# Tuning a nanobody against a bacterial copper-binding protein

The surface this nanobody covers consists of one face of a helix, a neighbouring β-strand and the loops beside them. It belongs to a bacterial copper ion binding protein and offers a mixture of charged, polar and aliphatic side chains. Every structure and effect on binding described here comes from a prediction model, so each is a plausible estimate and none is a measurement.

Target sequence: MFKLNIEGMSCQHCVNTVTKILESMGNLKNIKVSLEDKAAYFEADKGGDFELIKAKVEEKGYKVTGWEEK

Starting nanobody: QVQLVESGGGLAKPGGSLRLSCVATGTIGRINIMGWYRQAPGKDRELVAEIDSDGTTEYADSVKGRFTISRDDAKNAVYLQMSDLKSEDTAVYYCNILDEDREEKGFSVYSYWGQGTRVTVSS

Predicted starting complex, target first:
Amino acid sequence: MFKLNIEGMSCQHCVNTVTKILESMGNLKNIKVSLEDKAAYFEADKGGDFELIKAKVEEKGYKVTGWEEK
Amino acid sequence: QVQLVESGGGLAKPGGSLRLSCVATGTIGRINIMGWYRQAPGKDRELVAEIDSDGTTEYADSVKGRFTISRDDAKNAVYLQMSDLKSEDTAVYYCNILDEDREEKGFSVYSYWGQGTRVTVSS
Repeated sequence: MFKLNIEGMSCQHCVNTVTKILESMGNLKNIKVSLEDKAAYFEADKGGDFELIKAKVEEKGYKVTGWEEK
Repeated sequence: QVQLVESGGGLAKPGGSLRLSCVATGTIGRINIMGWYRQAPGKDRELVAEIDSDGTTEYADSVKGRFTISRDDAKNAVYLQMSDLKSEDTAVYYCNILDEDREEKGFSVYSYWGQGTRVTVSS
């Protein structure tokens, strides 16, 4: 279980956009994105490609400030 | 806890039609975006079509003009009408929904997937 910290999500559309980016990775499971937590949660079978995830999320105008394994 | 059940896949000839259905059951909040993805052998999963809660749709370029997505919020269902089928449309088709958590003050979205339904287009 990973938590990805994200700044700049201010609305429902933002949350949906981030969720679809994470789904586009193809290998993430049990994806949840929370506006209140300013975070996305997911499982990654191969440990996740966080630099690619960060790049895709930031391409849409958000800021990835870090991640944690839970 | 949401379960997605896909149906309507099968064998078609080039130029033929199929209609895929996906019904969500269980503890459903508010379904925000519904969509169909596909994965052909040896390829990555790709978006086919999606429809949001206000009815706005998006389609992959390869299916525009041939496929139509629709949703029925009363049944928590999403459909894909596939027409003018081509061999390139052969894939396993997956239903995806983004379901909203409405029991808290914040806004959260959970992503759910079906098990897939196979579509084969061959002469």

Residues are numbered sequentially along each chain, without an antibody numbering scheme. In the starting model, the binder's CDR3 loop runs alongside the target's strand: binder residues Phe107, Val109 and Ser111 form backbone hydrogen bonds with target residues Leu35, Val33 and Ile31, respectively. CDR1, CDR2, other CDR3 side chains and framework Trp113 meet the target's helix. Each mutant is compared with the parent, meaning the best design so far.

## 1. Ser108Ala

Ser108Ala leaves predicted affinity about the same. In CDR3, alanine rests against the target's Ser34 just as serine does, so the hydroxyl seems dispensable here. Elsewhere, binder Leu98 and Val109 gain contacts with target Asn16 and Thr19, respectively, while binder Glu104 comes near the like-charged target Asp37. These shifts may offset one another. The starting design remains the parent.

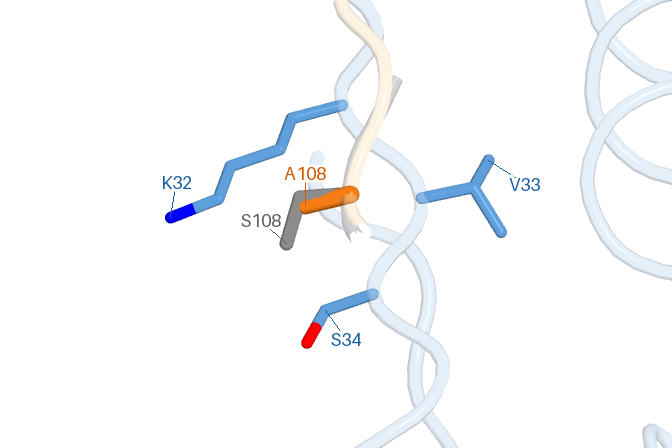
Ser108Ala beside target Lys32, Val33 and Ser34, with the old side chain in gray, the new one in orange and target residues in blue. The close-ups each come from a single predicted structure, whose polar contacts are dashed; the text counts only contacts that most of the models share.

## 2. Ile33His + Gly106Asn + Phe107Ile + Tyr110Ile

With Ile33His + Gly106Asn + Phe107Ile + Tyr110Ile, the mutant ranks lower and is dropped. It cannot be placed reliably on the target, so only the old contacts are informative. Binder Ile33 lies against target Lys20, Gly106 grazes target Glu36, Phe107 covers target Gln12, Val15 and Leu35, and Tyr110 hydrogen-bonds to target Lys32. Removing two aromatic rings could be costly, but no single substitution can be blamed.

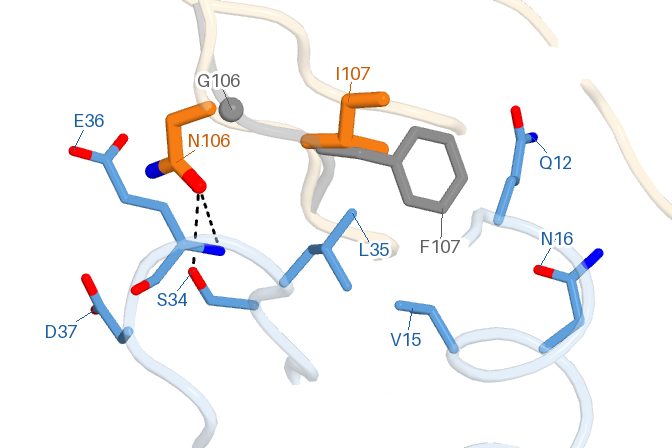
Phe107Ile and Gly106Asn, with target residues including Gln12, Val15, Leu35 and Glu36.

## 3. Asn32Ser + Leu98Met

The Asn32Ser + Leu98Met mutant outperforms the parent in silico and replaces it. In CDR1, serine keeps asparagine's hydrogen bond to target Asn16. In CDR3, leucine touches only target Thr19, whereas the longer, flexible methionine also reaches Lys20 and Glu23. Binder Arg45 gains a salt bridge with target Glu23, and binder Glu100 and Val109 gain contacts with target Asn16. Fuller coverage of the helix is a plausible explanation, although the two substitutions share the credit.

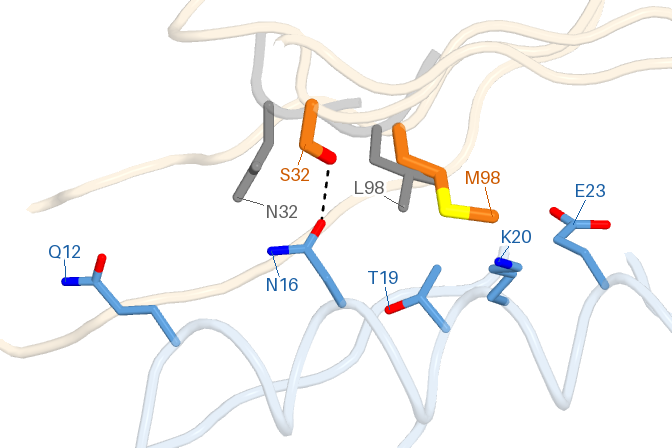
Leu98Met and Asn32Ser, with target Gln12, Asn16, Thr19, Lys20 and Glu23.

## 4. Ser108Ala

On the new parent, Ser108Ala has a negative predicted effect and is not kept. Serine now leans on target Lys32, and alanine touches both Lys32 and Ser34. Binder Glu103 gains a salt bridge to that lysine, but the Arg45 bridge to target Glu23 and the Val109 contact with target Asn16 disappear. The substitution was neutral before, so its effect seems to depend on the surrounding interface.

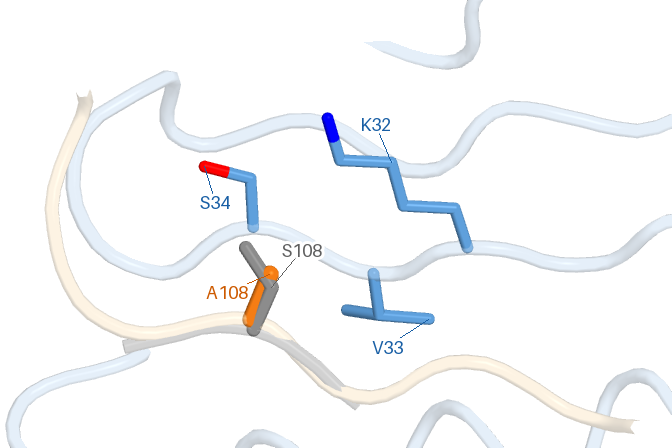
Ser108Ala next to target Lys32, Val33 and Ser34.

## 5. Gly106Lys + Ser108Thr

Gly106Lys + Ser108Thr is predicted to bind far more weakly and is discarded. The model finds no dependable arrangement for the complex. In the parent, Gly106 skims target Glu36 and Ser108 meets target Lys32. A lysine near a glutamate looks attractive, but glycine may permit a backbone shape that other residues resist, and the branched threonine may also fit poorly.

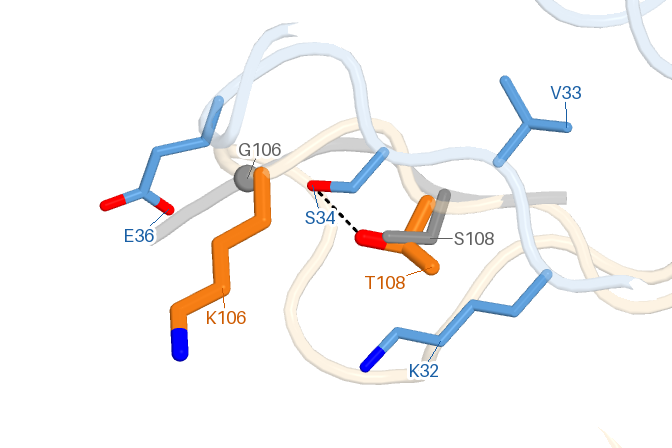
Ser108Thr and Gly106Lys, with target Lys32, Val33, Ser34 and Glu36.

## 6. Val109Ala

Predicted affinity decreases sharply with Val109Ala, so valine stays. In the parent, its backbone pairs with target Val33 while its side chain nestles against Val15, Asn16 and Thr19 on the target's helix. The mutant's placement is uncertain. Alanine could make the same backbone bonds, but it is smaller and favors β-strands less, so it probably undermines both packing and pairing.

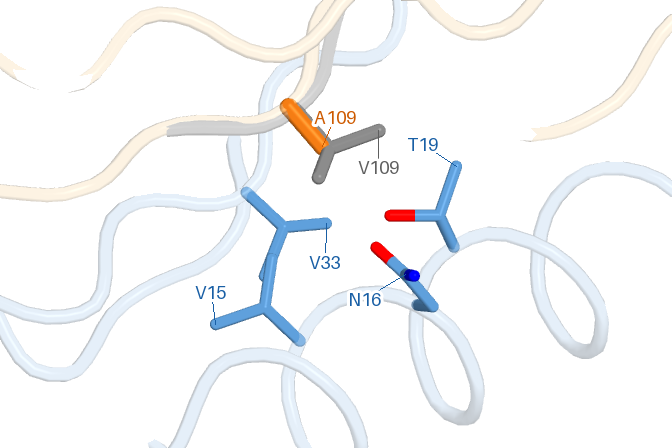
Val109Ala among target Val15, Asn16, Thr19 and Val33.

## 7. Lys105Gly

Lys105Gly ranks higher and becomes the parent. Both lysine and glycine make only glancing contact with target Glu36, so contacts do not explain the gain. Glycine may let this part of CDR3 turn more easily into the paired strand.

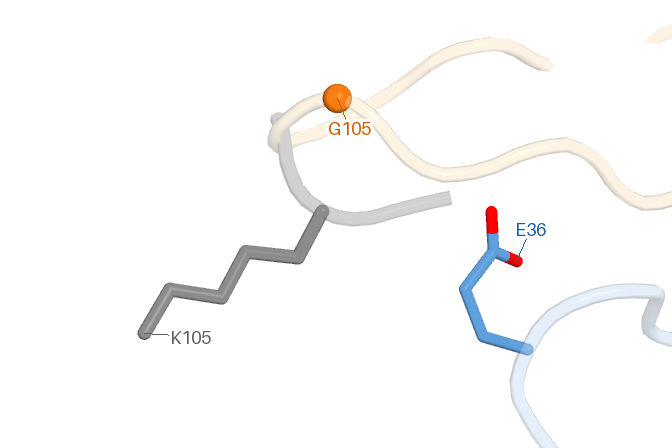
Lys105Gly near target Glu36.

## 8. Glu100Leu + Ser111Leu

Glu100Leu + Ser111Leu underperforms badly in silico and is set aside. No trustworthy model of the complex emerges. In the parent, Glu100 hydrogen-bonds to target Asn16, while Ser111 bonds to target Glu23 through its side chain and to Ile31 through its backbone. Leucine can replace neither side-chain bond and may crowd the space serine occupies.

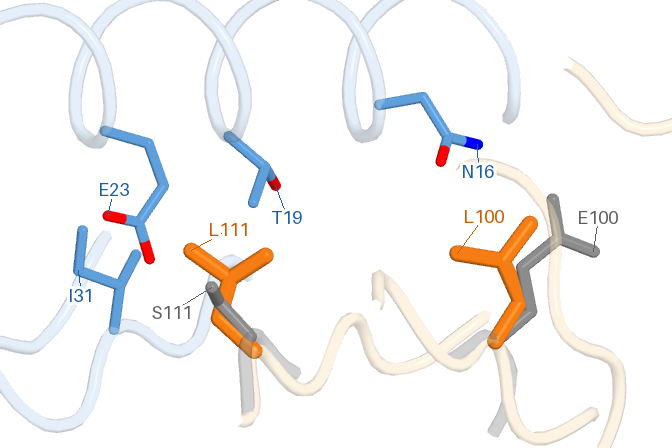
Ser111Leu and Glu100Leu laid onto the parent's pose, with target Asn16, Thr19, Glu23 and Ile31.

## 9. Met98Leu + Glu100Phe

For Met98Leu + Glu100Phe the predicted effect is negative, and the parent stands. Leucine touches target Asn16 and Thr19, giving up methionine's reach to Lys20. Phenylalanine lies against target Gln12 and Asn16 but cannot keep glutamate's hydrogen bond. Neighbouring contacts reshuffle too: binder Arg30 replaces Arg102 in bonding to target Gln12, and Val109 loses target Asn16. The added hydrophobic contact apparently fails to repay the losses.

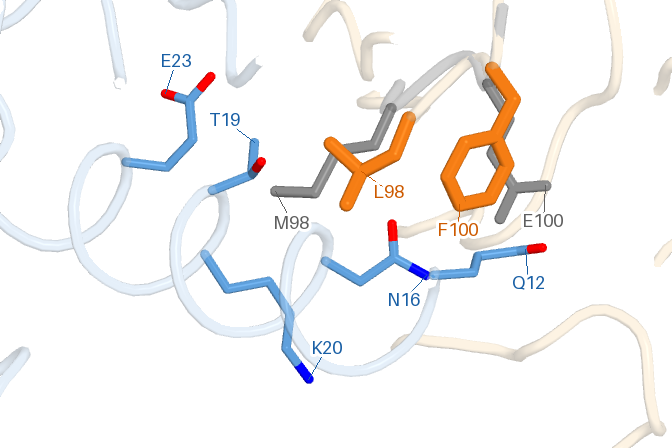
Met98Leu and Glu100Phe, with target Gln12, Asn16, Thr19, Lys20 and Glu23.

## 10. Gly106Ser + Ser111His

Gly106Ser + Ser111His ranks far lower and is not carried forward. Its position on the target is unresolved. Histidine can form hydrogen bonds, but its ring may be too large for the place Ser111 holds beside target Glu23 and Ile31. Losing Gly106, near target Glu36, could equally be responsible, since both positions have appeared in other mutants that rank lower.

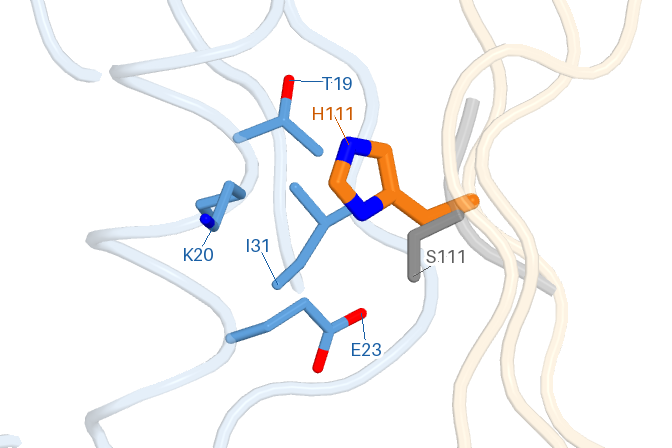
Ser111His laid onto the parent's pose, with target Thr19, Lys20, Glu23 and Ile31.

## 11. Phe107Leu

The Phe107Leu mutant is predicted to bind much more weakly, so phenylalanine is retained. Leucine still touches target Gln12 and Leu35 and keeps the backbone pairing, but it misses Val15 and loses a backbone hydrogen bond to Glu36. Nearby, binder Glu100 switches its hydrogen bond from target Asn16 to Gln12. Hydrophobicity alone seems insufficient: the site appears to need the length and breadth of the ring.

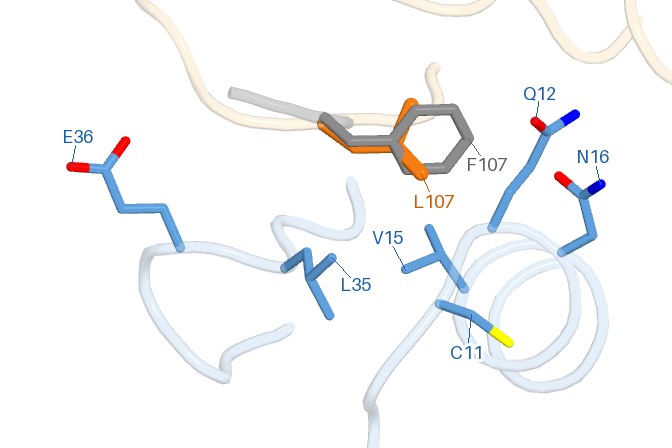
Phe107Leu, with target residues including Gln12, Val15, Leu35 and Glu36.

## 12. Asp101Arg

Predicted affinity increases with Asp101Arg, which joins the parent. Neither residue at this CDR3 position contacts the target consistently, and binder Arg102 even loses its hydrogen bond to target Gln12. The contacts therefore offer no explanation. Reversing one charge might ease repulsion within this acidic stretch of the loop.

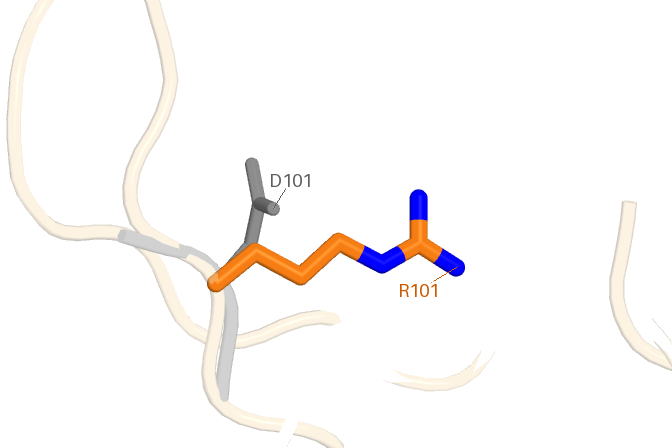
Asp101Arg, with no target residue close enough to be drawn.

## 13. Gly105Ile

Gly105Ile has a strongly negative predicted effect and is rejected. Glycine brushes target Ser34 and Glu36, and isoleucine brushes only Glu36, a difference too small to account for the result. A bulky, β-branched residue probably restricts the loop's shape, which would fit the earlier advantage of glycine over lysine.

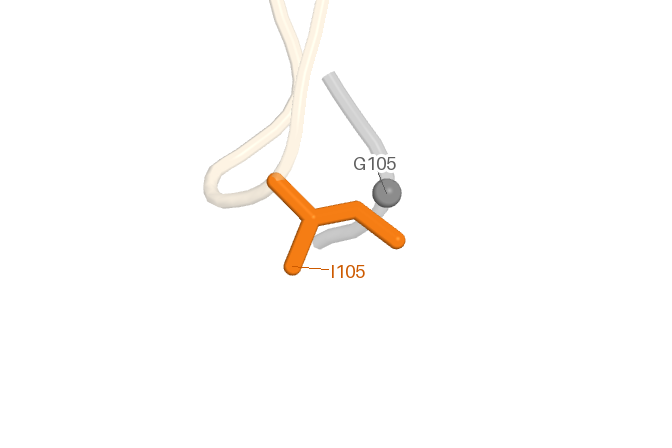
Gly105Ile, with no target residue near enough to appear.

## 14. Glu50Leu + Asp52Glu + Gly105Ser + Ser108Ala

Together, Glu50Leu + Asp52Glu + Gly105Ser + Ser108Ala outperform the parent in silico, and all four are kept. In CDR2, Leu50 gives up glutamate's salt bridge to target Lys20 and lies against that side chain instead. Glu52, one carbon longer than an aspartate that made no stable contact, takes over the bridge. The lysine thus has both a hydrophobic neighbour and a countercharge, which may explain the gain.

Ser105 stays at the fringe near target Glu36, and Ala108 keeps the contact with target Lys32. Their individual contributions are unknown, and alanine alone did not help either earlier parent.

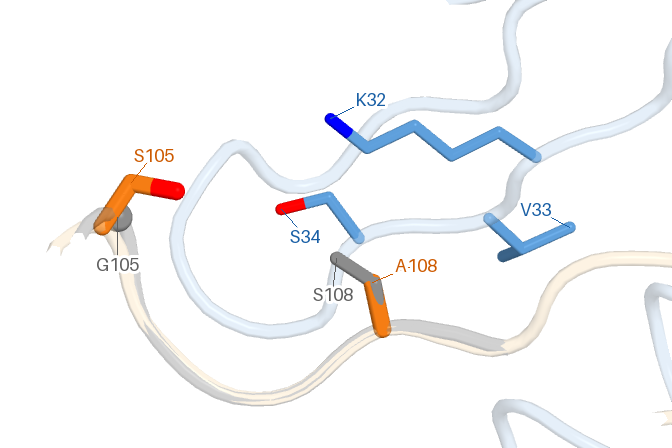
Ser108Ala and Gly105Ser, with target Lys32, Val33 and Ser34.

## 15. Phe107Asn

Phe107Asn causes a large decrease in predicted affinity and is not adopted. Asparagine preserves the backbone pairing with target Leu35, but loses all of the ring's packing with Gln12, Val15 and Leu35, along with the bond to Glu36. New contacts from binder Glu100 and Ala108 do not make up the difference. As with leucine, pairing seems inadequate unless the side chain fills the site.

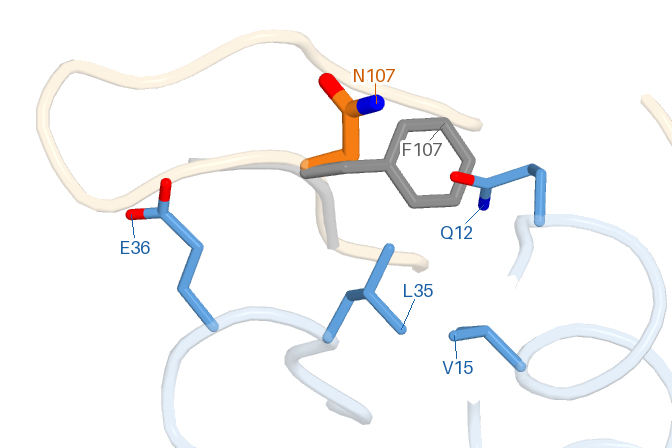
Phe107Asn facing target Gln12, Val15, Leu35 and Glu36.

## 16. Met98Tyr + Arg102Tyr + Ala108Tyr + Val109Ala

The Met98Tyr + Arg102Tyr + Ala108Tyr + Val109Ala mutant ranks much lower, leaving the parent in place. Its binding geometry cannot be established. Tyrosines replace Met98 against the target's helix, Arg102 at the edge of target Gln12, and Ala108 beside target Lys32. Val109Ala was very damaging by itself and could suffice here, so little can be concluded about the tyrosines.

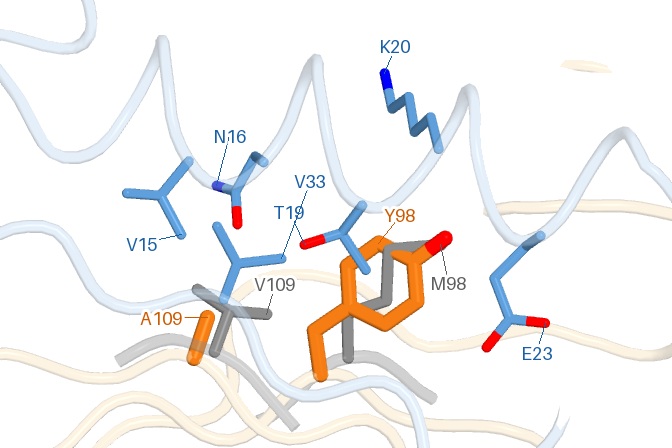
Val109Ala and Met98Tyr, with target Val15, Asn16, Thr19, Lys20, Glu23 and Val33.

## The best design and what the target favors

The best design overall is mutant 14, which carries Asn32Ser + Glu50Leu + Asp52Glu + Leu98Met + Asp101Arg + Lys105Ser + Ser108Ala relative to the start. It is predicted to bind far more tightly than the starting nanobody, and its interface is modelled with confidence.

Final sequence: QVQLVESGGGLAKPGGSLRLSCVATGTIGRISIMGWYRQAPGKDRELVALIESDGTTEYADSVKGRFTISRDDAKNAVYLQMSDLKSEDTAVYYCNIMDERREESGFAVYSYWGQGTRVTVSS

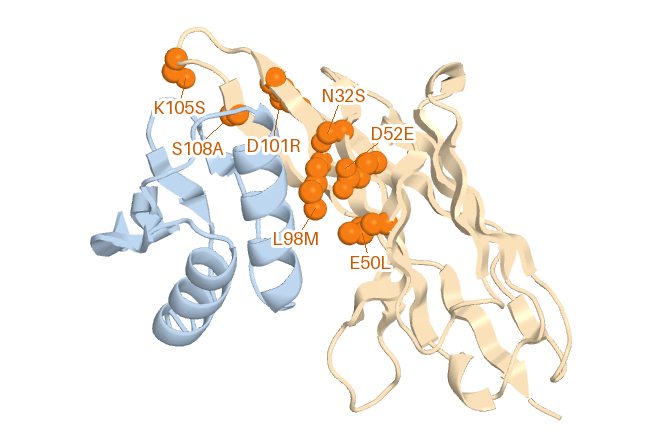
The final complex, with the target in pale blue, the binder in pale orange and side chains that differ from the start as orange spheres.

Above all, the predictions favor a CDR3 that pairs with the target's strand and packs against its helix. The clearest evidence concerns binder Phe107, whose ring spans target Gln12, Val15 and Leu35, and binder Val109, which meets target Val15, Asn16 and Thr19. Every smaller replacement tested alone at either position ranks far lower.

Around this core, the favored design gives the target's polar residues matching partners. Target Asn16 hydrogen-bonds to binder Ser32 and Glu100; target Glu23 engages Arg45, Ser111 and Trp113; and target Lys32 meets Glu103 and Tyr110. Target Lys20 has binder Ile33, Leu50 and flexible Met98 against its side chain and Glu52 for its charge. Support for these choices comes from combined substitutions or modelled contacts alone, so it is less direct.

Within the loop, the predictions favor a small residue at binder position 105 and arginine over aspartate at 101, although neither makes substantial contact. They argue against shrinking Phe107 or Val109 and against a bulky, branched side chain at 105. More tentatively, they also disfavor replacing Gly106, enlarging Ser111 or making Glu100 hydrophobic.